# Replacements in a nanobody against a TetR family regulator

The target is a bacterial TetR family transcriptional regulator.

Target sequence: MGETRAAASAASKPARARNRRGEGGRLREDIIAAAVELLDETGDERAITLRSVARRVGIAAPSIYPHFPDQPAIMLAVVRREFAELERMLLSAVERAGDDPRERLFAICDTYLAFAQSHPERYRTMFGGLWMPNLGDSSLTETDLSTLGSETMGVLVDALGACVAAGQAASTDPFADAVALWLGLHGLAHQRAVTRAFPWPDDIADRVITALAHLNDA

Starting nanobody, numbered sequentially along the chain: QVQLQESGGGLVQAGGSLRLSCTTSGFTFILYNNSWFRQAPGEEREFVGAISAYGGSTYYADSVKGRFTISRDNAKNTFYLQMNSLKTEDTAVYYCAAFLVSMALARVTQYWGQGTQVTVSS

In silico complex, binder last:
Amino acid sequence: MGETRAAASAASKPARARNRRGEGGRLREDIIAAAVELLDETGDERAITLRSVARRVGIAAPSIYPHFPDQPAIMLAVVRREFAELERMLLSAVERAGDDPRERLFAICDTYLAFAQSHPERYRTMFGGLWMPNLGDSSLTETDLSTLGSETMGVLVDALGACVAAGQAASTDPFADAVALWLGLHGLAHQRAVTRAFPWPDDIADRVITALAHLNDA
Amino acid sequence: QVQLQESGGGLVQAGGSLRLSCTTSGFTFILYNNSWFRQAPGEEREFVGAISAYGGSTYYADSVKGRFTISRDNAKNTFYLQMNSLKTEDTAVYYCAAFLVSMALARVTQYWGQGTQVTVSS
């Protein structure tokens, strides 16, 4: 009890234990995790600063610079993690939906809308753009910003393309129609969050999906 | 400095084969979805097929399904259209394209080649 407890206490704060390999990788992940916690608690990306993150991790603020040169770099890493989590959720929904491309497409779209409803602050951070600096005012590049969510979008593209290949969708350009479908889902997700009292039709999501994916009658 | 350049077009007899290449530079190739379009004289541009950046899934218009195959070579930043069992109605200018969607920016980045002529004689 005492020795294990004392050792755990000694290892818990002011100095972080260093493992033999991956010490920089572990600290980087701890910084990102602290930023995510701060975002979840406050709902405001402006609460995430090098100082506040360093305090949460239990390190000196200068220790952040080898990993993140500025606050927008931390936010980029947070948003990348959120998109990776969304992608993982969508792929899991595809696996659970079985082999029917139509059912897979609905599973993806329903999971996307459920994510937005369950995690409105994360959704707003991922899609709202408020954390994004002007190019040239930070360490971030055009490429850093233009690739956000591309893998997540790829899940939707593949699912619509599979519907087309199966004769279930009449799309003549599955990439363009997947973008249109995503914009419809995004509009619905956003509008539901800001217009809570509106009596949405029970089938509004099905209507959006069917129309924008060009789904044939079942 | 983004460039997409088609090559491999030309004249071929019906029933023959051609392989088109699209060599790219000036962007991070592995992140982009790749596609082929074609346009016959007096007609609208039509989708031929695509290959996904993630997973490598391929999709084809009904008119070419089973005859055309798209592939990519990430080491050469190049993607291909293998066209078999060509028909006179496959005569068109063929365009390669690359697409990336940023969900966070609500933006599609797309690049197009200049086109290469394919003529299928009877």
């Amino acid at each position: 009890m005492g020795e294990t407890r004392a050792a755990a206490s000694a290892a818990s704060k002011p100095a972080r234990a260093r493992n033999r390999r991956g010490e920089g990788g572990r600290l980087r992940e701890d910084i990102i995790a602290a930023a995510v916690e701060l975002l979840d608690e406050t709902g405001d990306e402006r609460a995430i600063t090098l100082r506040s993150v360093a305090r949460r991790v239990g390190i000196a603020a200068p220790s952040i610079y080898p990993h993140f040169p500025d606050q927008p770099a931390i936010m980029l890493a947070v948003v990348r993690r959120e998109f990776a989590e969304l992608e993982r959720m969508l792929l899991s929904a595809v696996e659970r939906a079985g082999d029917d491309p139509r059912e897979r497409l609905f599973a993806i779209c329903d999971t996307y809308l459920a994510f937005a409803q369950s995690h409105p602050e994360r959704y707003r951070t991922m899609f709202g753009g408020l954390w994004m600096p002007n190019l040239g005012d930070s360490s971030l590049t055009e490429t850093d910003l233009s690739t956000l969510g591309s893998e997540t979008m790829g899940v939707l593209v593949d699912a619509l393309g599979a519907c087309v290949a199966a004769g279930q969708a009449a799309s003549t350009d599955p990439f363009a129609d997947a973008v249109a479908l995503w914009l419809g889902l995004h509009g619905l997700a956003h509008q539901r969050a800001v217009t809570r009292a509106f009596p949405w039709p029970d089938d509004i999501a099905d209507r959006v999906i069917t129309a924008l994916a060009h789904l044939n009658d079942a | 400095q983004v460039q997409l350049q088609e090559s491999g077009g030309g004249l071929v007899q019906a029933g023959g084969s051609l392989r088109l290449s699209c060599t790219t530079s000036g962007f991070t190739f592995i992140l982009y979805n790749n596609s082929w379009f074609r346009q016959a004289p007096g007609e609208e541009r039509e989708f031929v097929g695509a290959i996904s950046a993630y997973g490598g899934s391929t999709y084809y218009a009904d008119s070419v399904k089973g005859r055309f195959t798209i592939s990519r070579d990430n080491a050469k930043n190049t993607f291909y259209l293998q066209m078999n069992s060509l028909k006179t109605e496959d005569t068109a200018v063929y365009y390669c394209a690359a697409f990336l969607v940023s969900m966070a920016l609500a933006r599609v980045t797309q690049y197009w080649g200049q086109g290469t002529q394919v003529t299928v004689s009877s």

All structures and effects on binding described here are computed predictions, not measurements.

## R107N

Predicted affinity is essentially unchanged by R107N in CDR3, and the starting nanobody remains the working design. R107 forms a salt bridge with target E142, while asparagine makes no lasting contact, so this charge pair seems to contribute little.

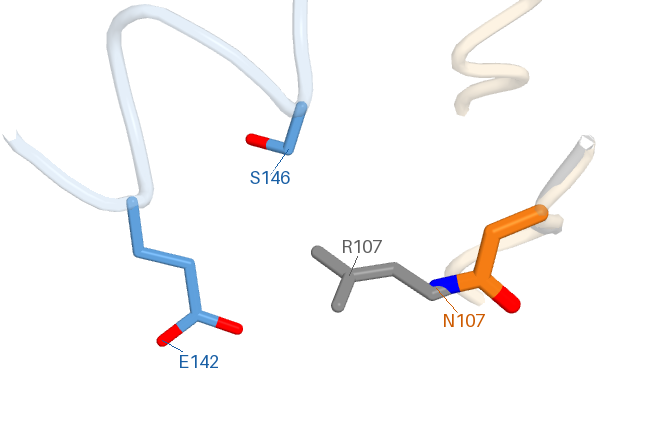
R107N beside target E142 and S146, with the old side chain gray, the new one orange and target residues blue. The close-ups each come from a single predicted structure, whose polar contacts are dashed; only those that persist from model to model count as bonds in the text.

## L31N

With L31N in CDR1, predicted affinity rises, and the mutant becomes the working design. Leucine rests against target T147, whereas asparagine only grazes it. A polar side chain may suit this spot, but the contacts do not explain the gain.

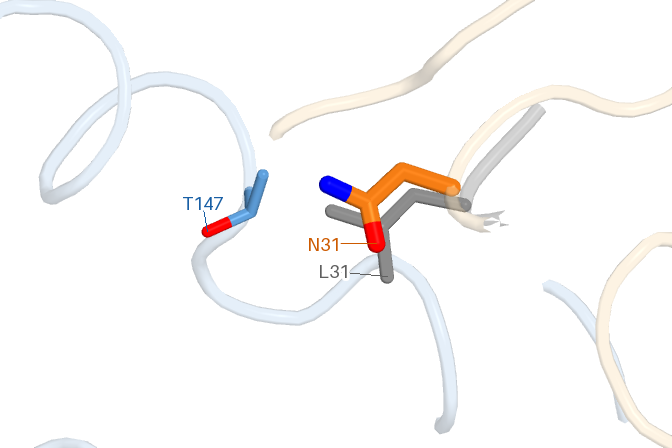
L31N next to target T147.

## Y59T + S102N

Combining Y59T in CDR2 with S102N in CDR3 raises predicted affinity, and both are kept. Y59 contacts target D158 and G161; the smaller threonine gives up the D158 hydrogen bond and meets V164 and P174. S102 hydrogen-bonds to the target backbone at L145 and L148, and asparagine does so at L145 and S146. Either replacement could account for the gain.

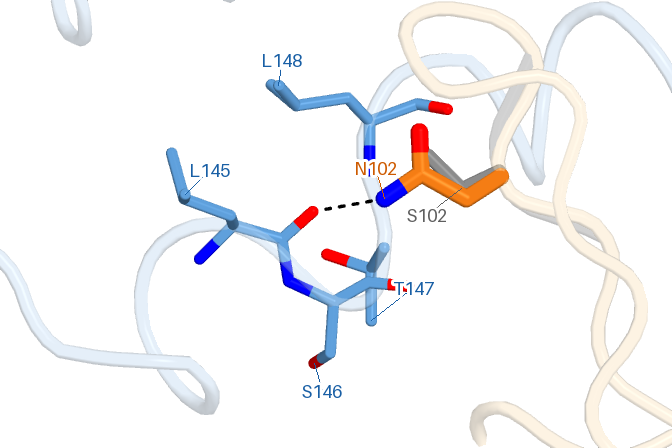
S102N with target residues L145 to L148.

## N102R

Predicted affinity falls sharply with N102R, which is discarded. The mutant has no reliable modelled pose, so its contacts are unknown. Arginine may be too long to reproduce asparagine's hydrogen bonds to the backbone of target L145 and S146.

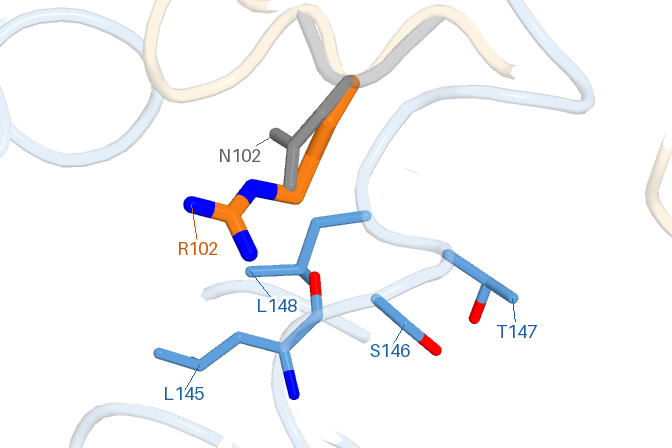
N102R with target residues L145 to L148.

## N33D + Y54F

N33D in CDR1 and Y54F in CDR2 leave predicted affinity about level and are not adopted. Binder position 33 loses a marginal contact with target F175. Lacking the hydroxyl, F54 loses the hydrogen bond to target E87 and lies against S150 and E151, away from G154 and V155. The bond from binder S52 to target D158 also disappears, suggesting that neither bond is indispensable.

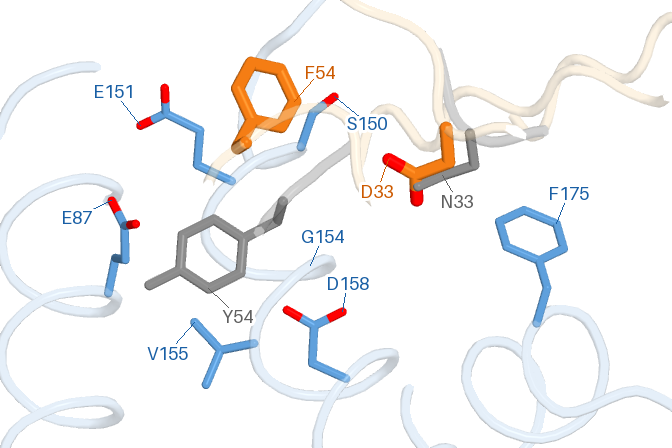
N33D + Y54F with target E87, S150, E151, D158 and F175.

## G55P + F99I

A large fall in predicted affinity follows G55P in CDR2 plus F99I in CDR3, and neither is kept. Isoleucine retains phenylalanine's contact with target F175. Proline presses on target D158, which glycine scarcely reaches, and binder Y54 leaves target G154 and V155. Proline may distort CDR2, although the branched isoleucine could also be responsible.

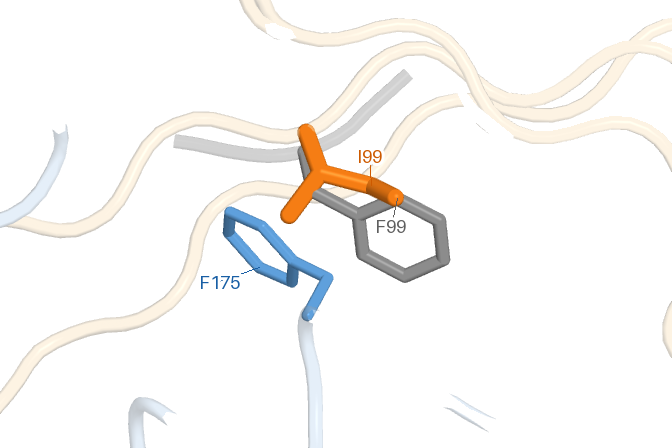
F99I beside target F175.

## Y54V + A104L

The mutant with Y54V in CDR2 and A104L in CDR3 falls far in predicted affinity and is set aside. It cannot be placed reliably on the target. Valine removes the ring that covers target E151, G154 and V155, while leucine may crowd alanine's place against target F83 and L148.

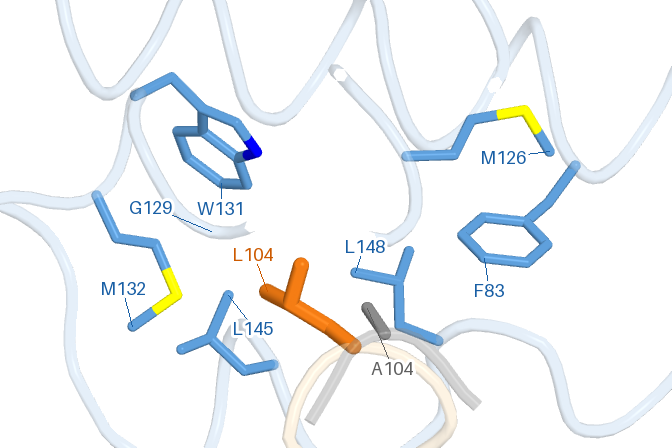
A104L among target F83, W131, M132 and L148.

## S52K + L105Y

Predicted affinity drops steeply for S52K in CDR2 with L105Y in CDR3, so the working design stands. Lysine turns serine's hydrogen bond to target D158 into a salt bridge, and tyrosine reaches target L145 as well as M132. However, binder Y54 loses its bond to target E87 and its contact with G154, and binder F47 leaves target T172. The added bulk may displace the surrounding interface.

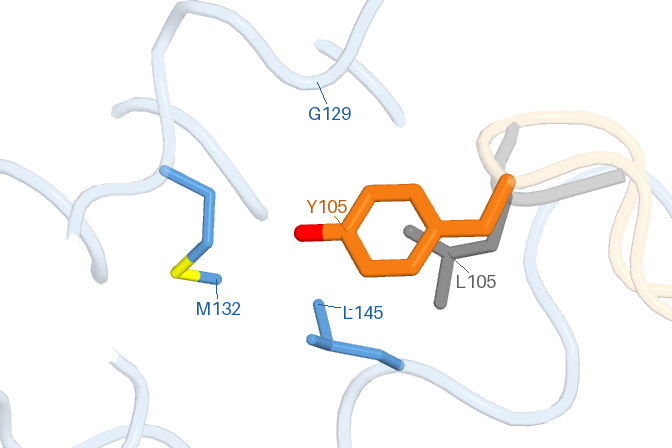
L105Y with target G129, M132 and L145.

## N102V

N102V lowers predicted affinity greatly and is dropped. No dependable pose emerges, but valine's side chain cannot hydrogen-bond to the backbone of target L145 and S146 as asparagine's can, which is a plausible cause.

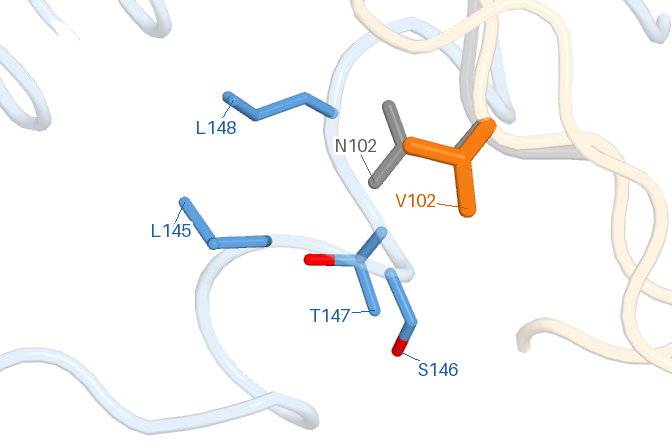
N102V with target residues L145 to L148.

## G55R

Predicted affinity rises with G55R in CDR2, which joins the working design. Glycine only brushes target D158, whereas the long arginine side chain reaches target L91, and binder A50 gains contact with target F175. No new salt bridge appears, so added packing is the likelier explanation.

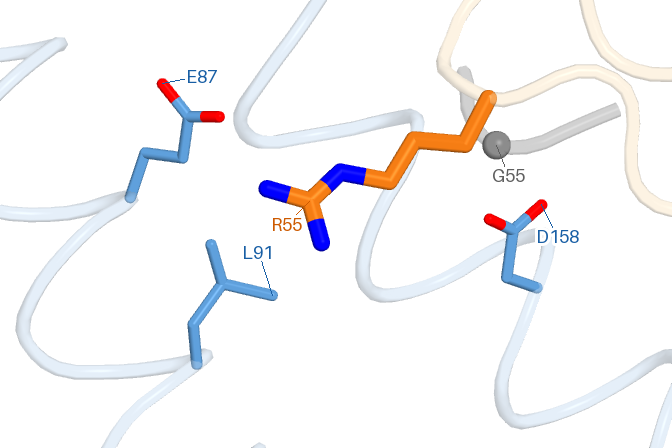
G55R with target E87, L91 and D158.

## S57N

S57N in CDR2 makes little difference to predicted affinity, and the working design keeps serine. Both residues hydrogen-bond to target D158. Asparagine also leans against that residue, with no evident benefit in this mutant.

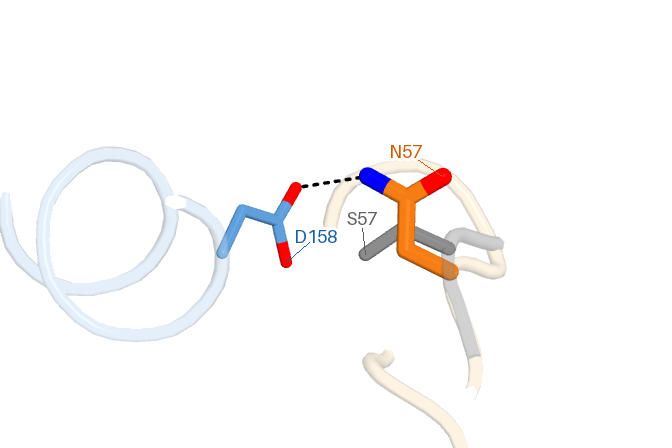
S57N beside target D158.

## S52A + Y54R

Together, S52A and Y54R in CDR2 lower predicted affinity and are rejected. Alanine cannot keep serine's hydrogen bond to target D158, and of tyrosine's target partners, R54 retains only E151. Binder R55 gains salt bridges to target E87 and D158, but these apparently do not offset the losses.

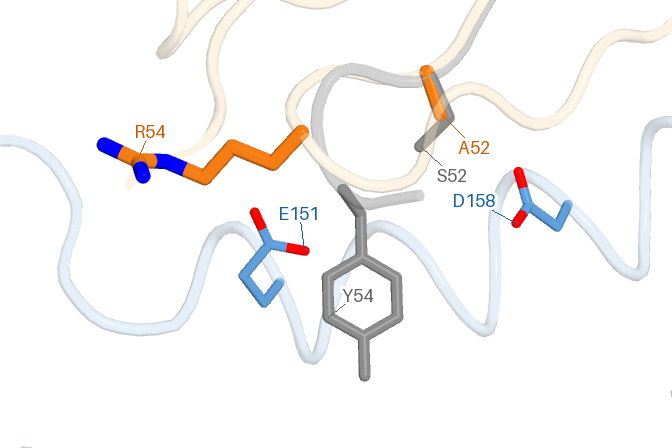
S52A + Y54R near target E151 and D158, with the old binder laid onto the new pose.

## V101W + M103I

Predicted affinity falls heavily with V101W + M103I in CDR3, and neither is carried forward. Tryptophan keeps target M153 but trades W182 for V179. Isoleucine stays in methionine's largely hydrophobic pocket, yet loses target F83 and the backbone hydrogen bond to L148. The pocket may prefer a flexible, unbranched side chain, or tryptophan may be too large beside it.

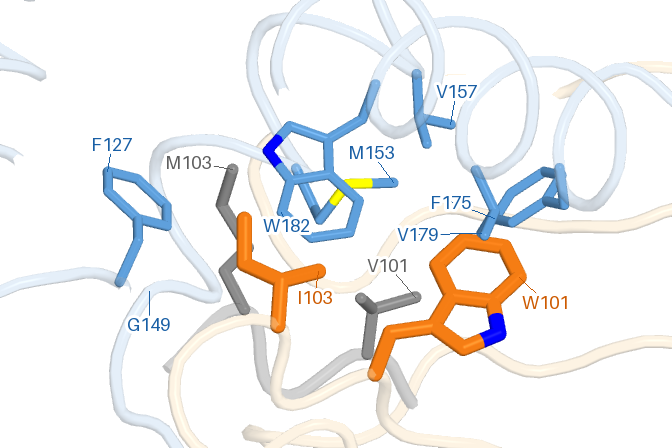
V101W + M103I among target F127, M153, V179 and W182.

## A106M

For A106M in CDR3, predicted affinity holds steady, and alanine stays. Alanine hardly reaches target W182, while methionine lies against both W182 and H186. There appears to be room here, but little reward for filling it.

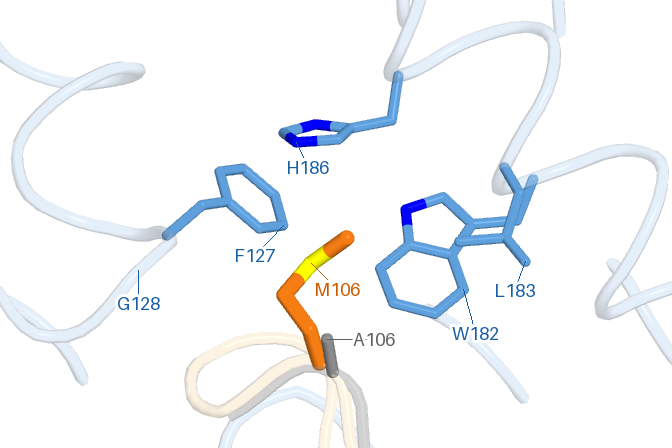
A106M near target W182 and H186.

## N102L

N102L brings a large fall in predicted affinity and is not retained. Leucine touches target S146 but loses the hydrogen bonds to the L145 and S146 backbone, and several CDR2 contacts lapse. Taken with serine, arginine and valine, this suggests that the position needs a compact, polar side chain.

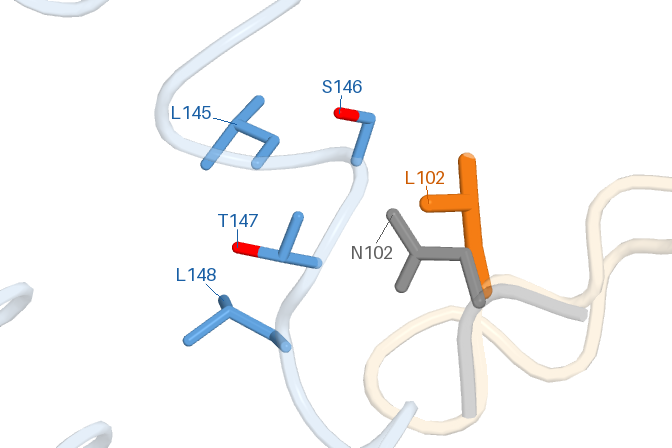
N102L with target residues L145 to L148.

## Y54S + T59N

Predicted affinity falls when CDR2 carries Y54S + T59N, leaving the working design unchanged. Serine keeps only target E151 from tyrosine's broad footprint, and asparagine keeps target G161 but loses V164. The result fits a preference for a ring at binder position 54, without isolating it.

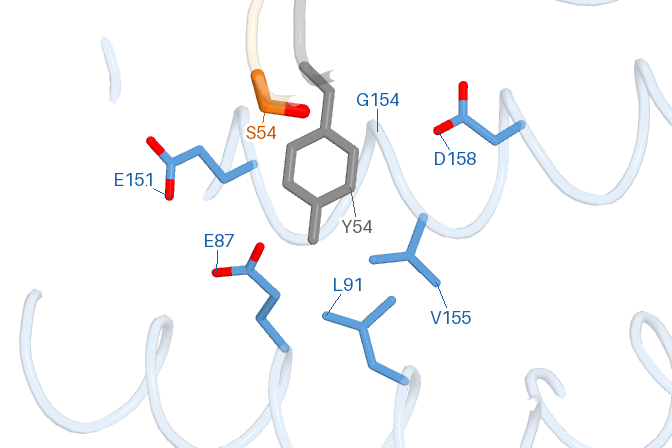
Y54S with target E87, E151, G154 and V155.

## S57N + F99M

Pairing S57N in CDR2 with F99M in CDR3 raises predicted affinity, and both enter the working design. N57 again bonds to and rests on target D158. Methionine keeps target F175 while releasing V179, and binder T59 gains target P174. Since S57N alone is neutral, F99M probably supplies the gain, perhaps in concert with N57; its flexibility may ease the fit against F175.

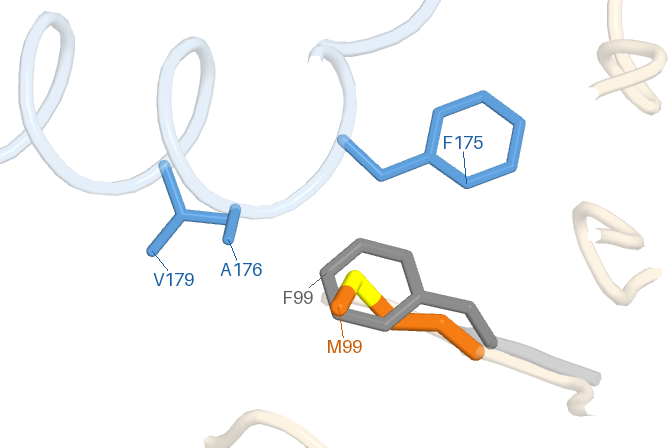
F99M with target F175, A176 and V179.

## A104L + L105V

With A104L + L105V in CDR3, predicted affinity falls, and the mutant is discarded. L104 keeps target L148 but exchanges F83 for G129, W131 and M132, while the shorter V105 nearly loses M132. Binder N102 also loses its bond to the target S146 backbone, suggesting that the loop sits less well.

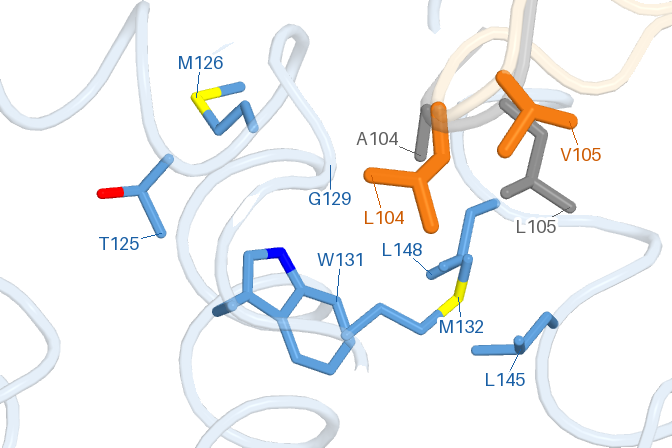
A104L + L105V among target G129, W131, M132 and L148.

## The resulting design and the target's preferences

The best design overall is L31N + G55R + S57N + Y59T + F99M + S102N. Its predicted affinity is far above that of the starting nanobody, and its interface is modelled with confidence.

Final sequence: QVQLQESGGGLVQAGGSLRLSCTTSGFTFINYNNSWFRQAPGEEREFVGAISAYRGNTTYADSVKGRFTISRDNAKNTFYLQMNSLKTEDTAVYYCAAMLVNMALARVTQYWGQGTQVTVSS

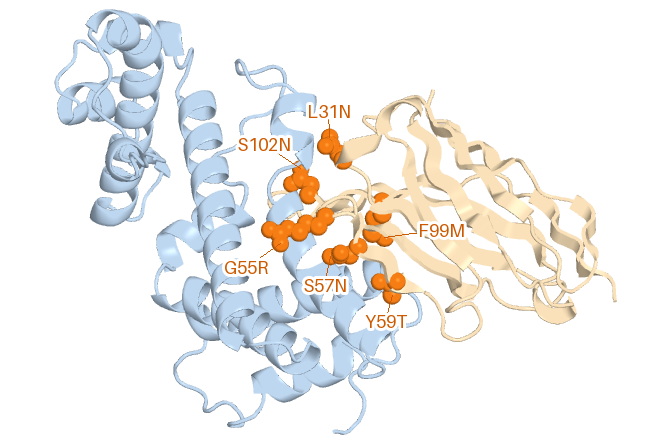
The final complex, with the target pale blue, the binder pale orange and side chains that differ from the start as orange spheres.

The predictions favor a CDR3 that seats M103 among target F83, F127, M153 and W182, supported by modest hydrophobic residues at V101, A104 and L105. The clearest preference is for a compact hydrogen-bonding residue at binder position 102, with asparagine the best of those tried. Methionine suits binder position 99 against target F175, and asparagine suits position 31 in CDR1.

In CDR2, the predictions favor arginine at 55 and, on evidence from paired replacements, an aromatic ring at 54, serine at 52 facing target D158, and threonine at 59. They disfavor arginine or aliphatic residues at 102, and combinations that remove the ring at 54, place proline at 55 or enlarge 52, 101 or 104. Extra salt bridges or hydrophobic contacts do not reliably raise predicted affinity, particularly when existing contacts are lost to make them.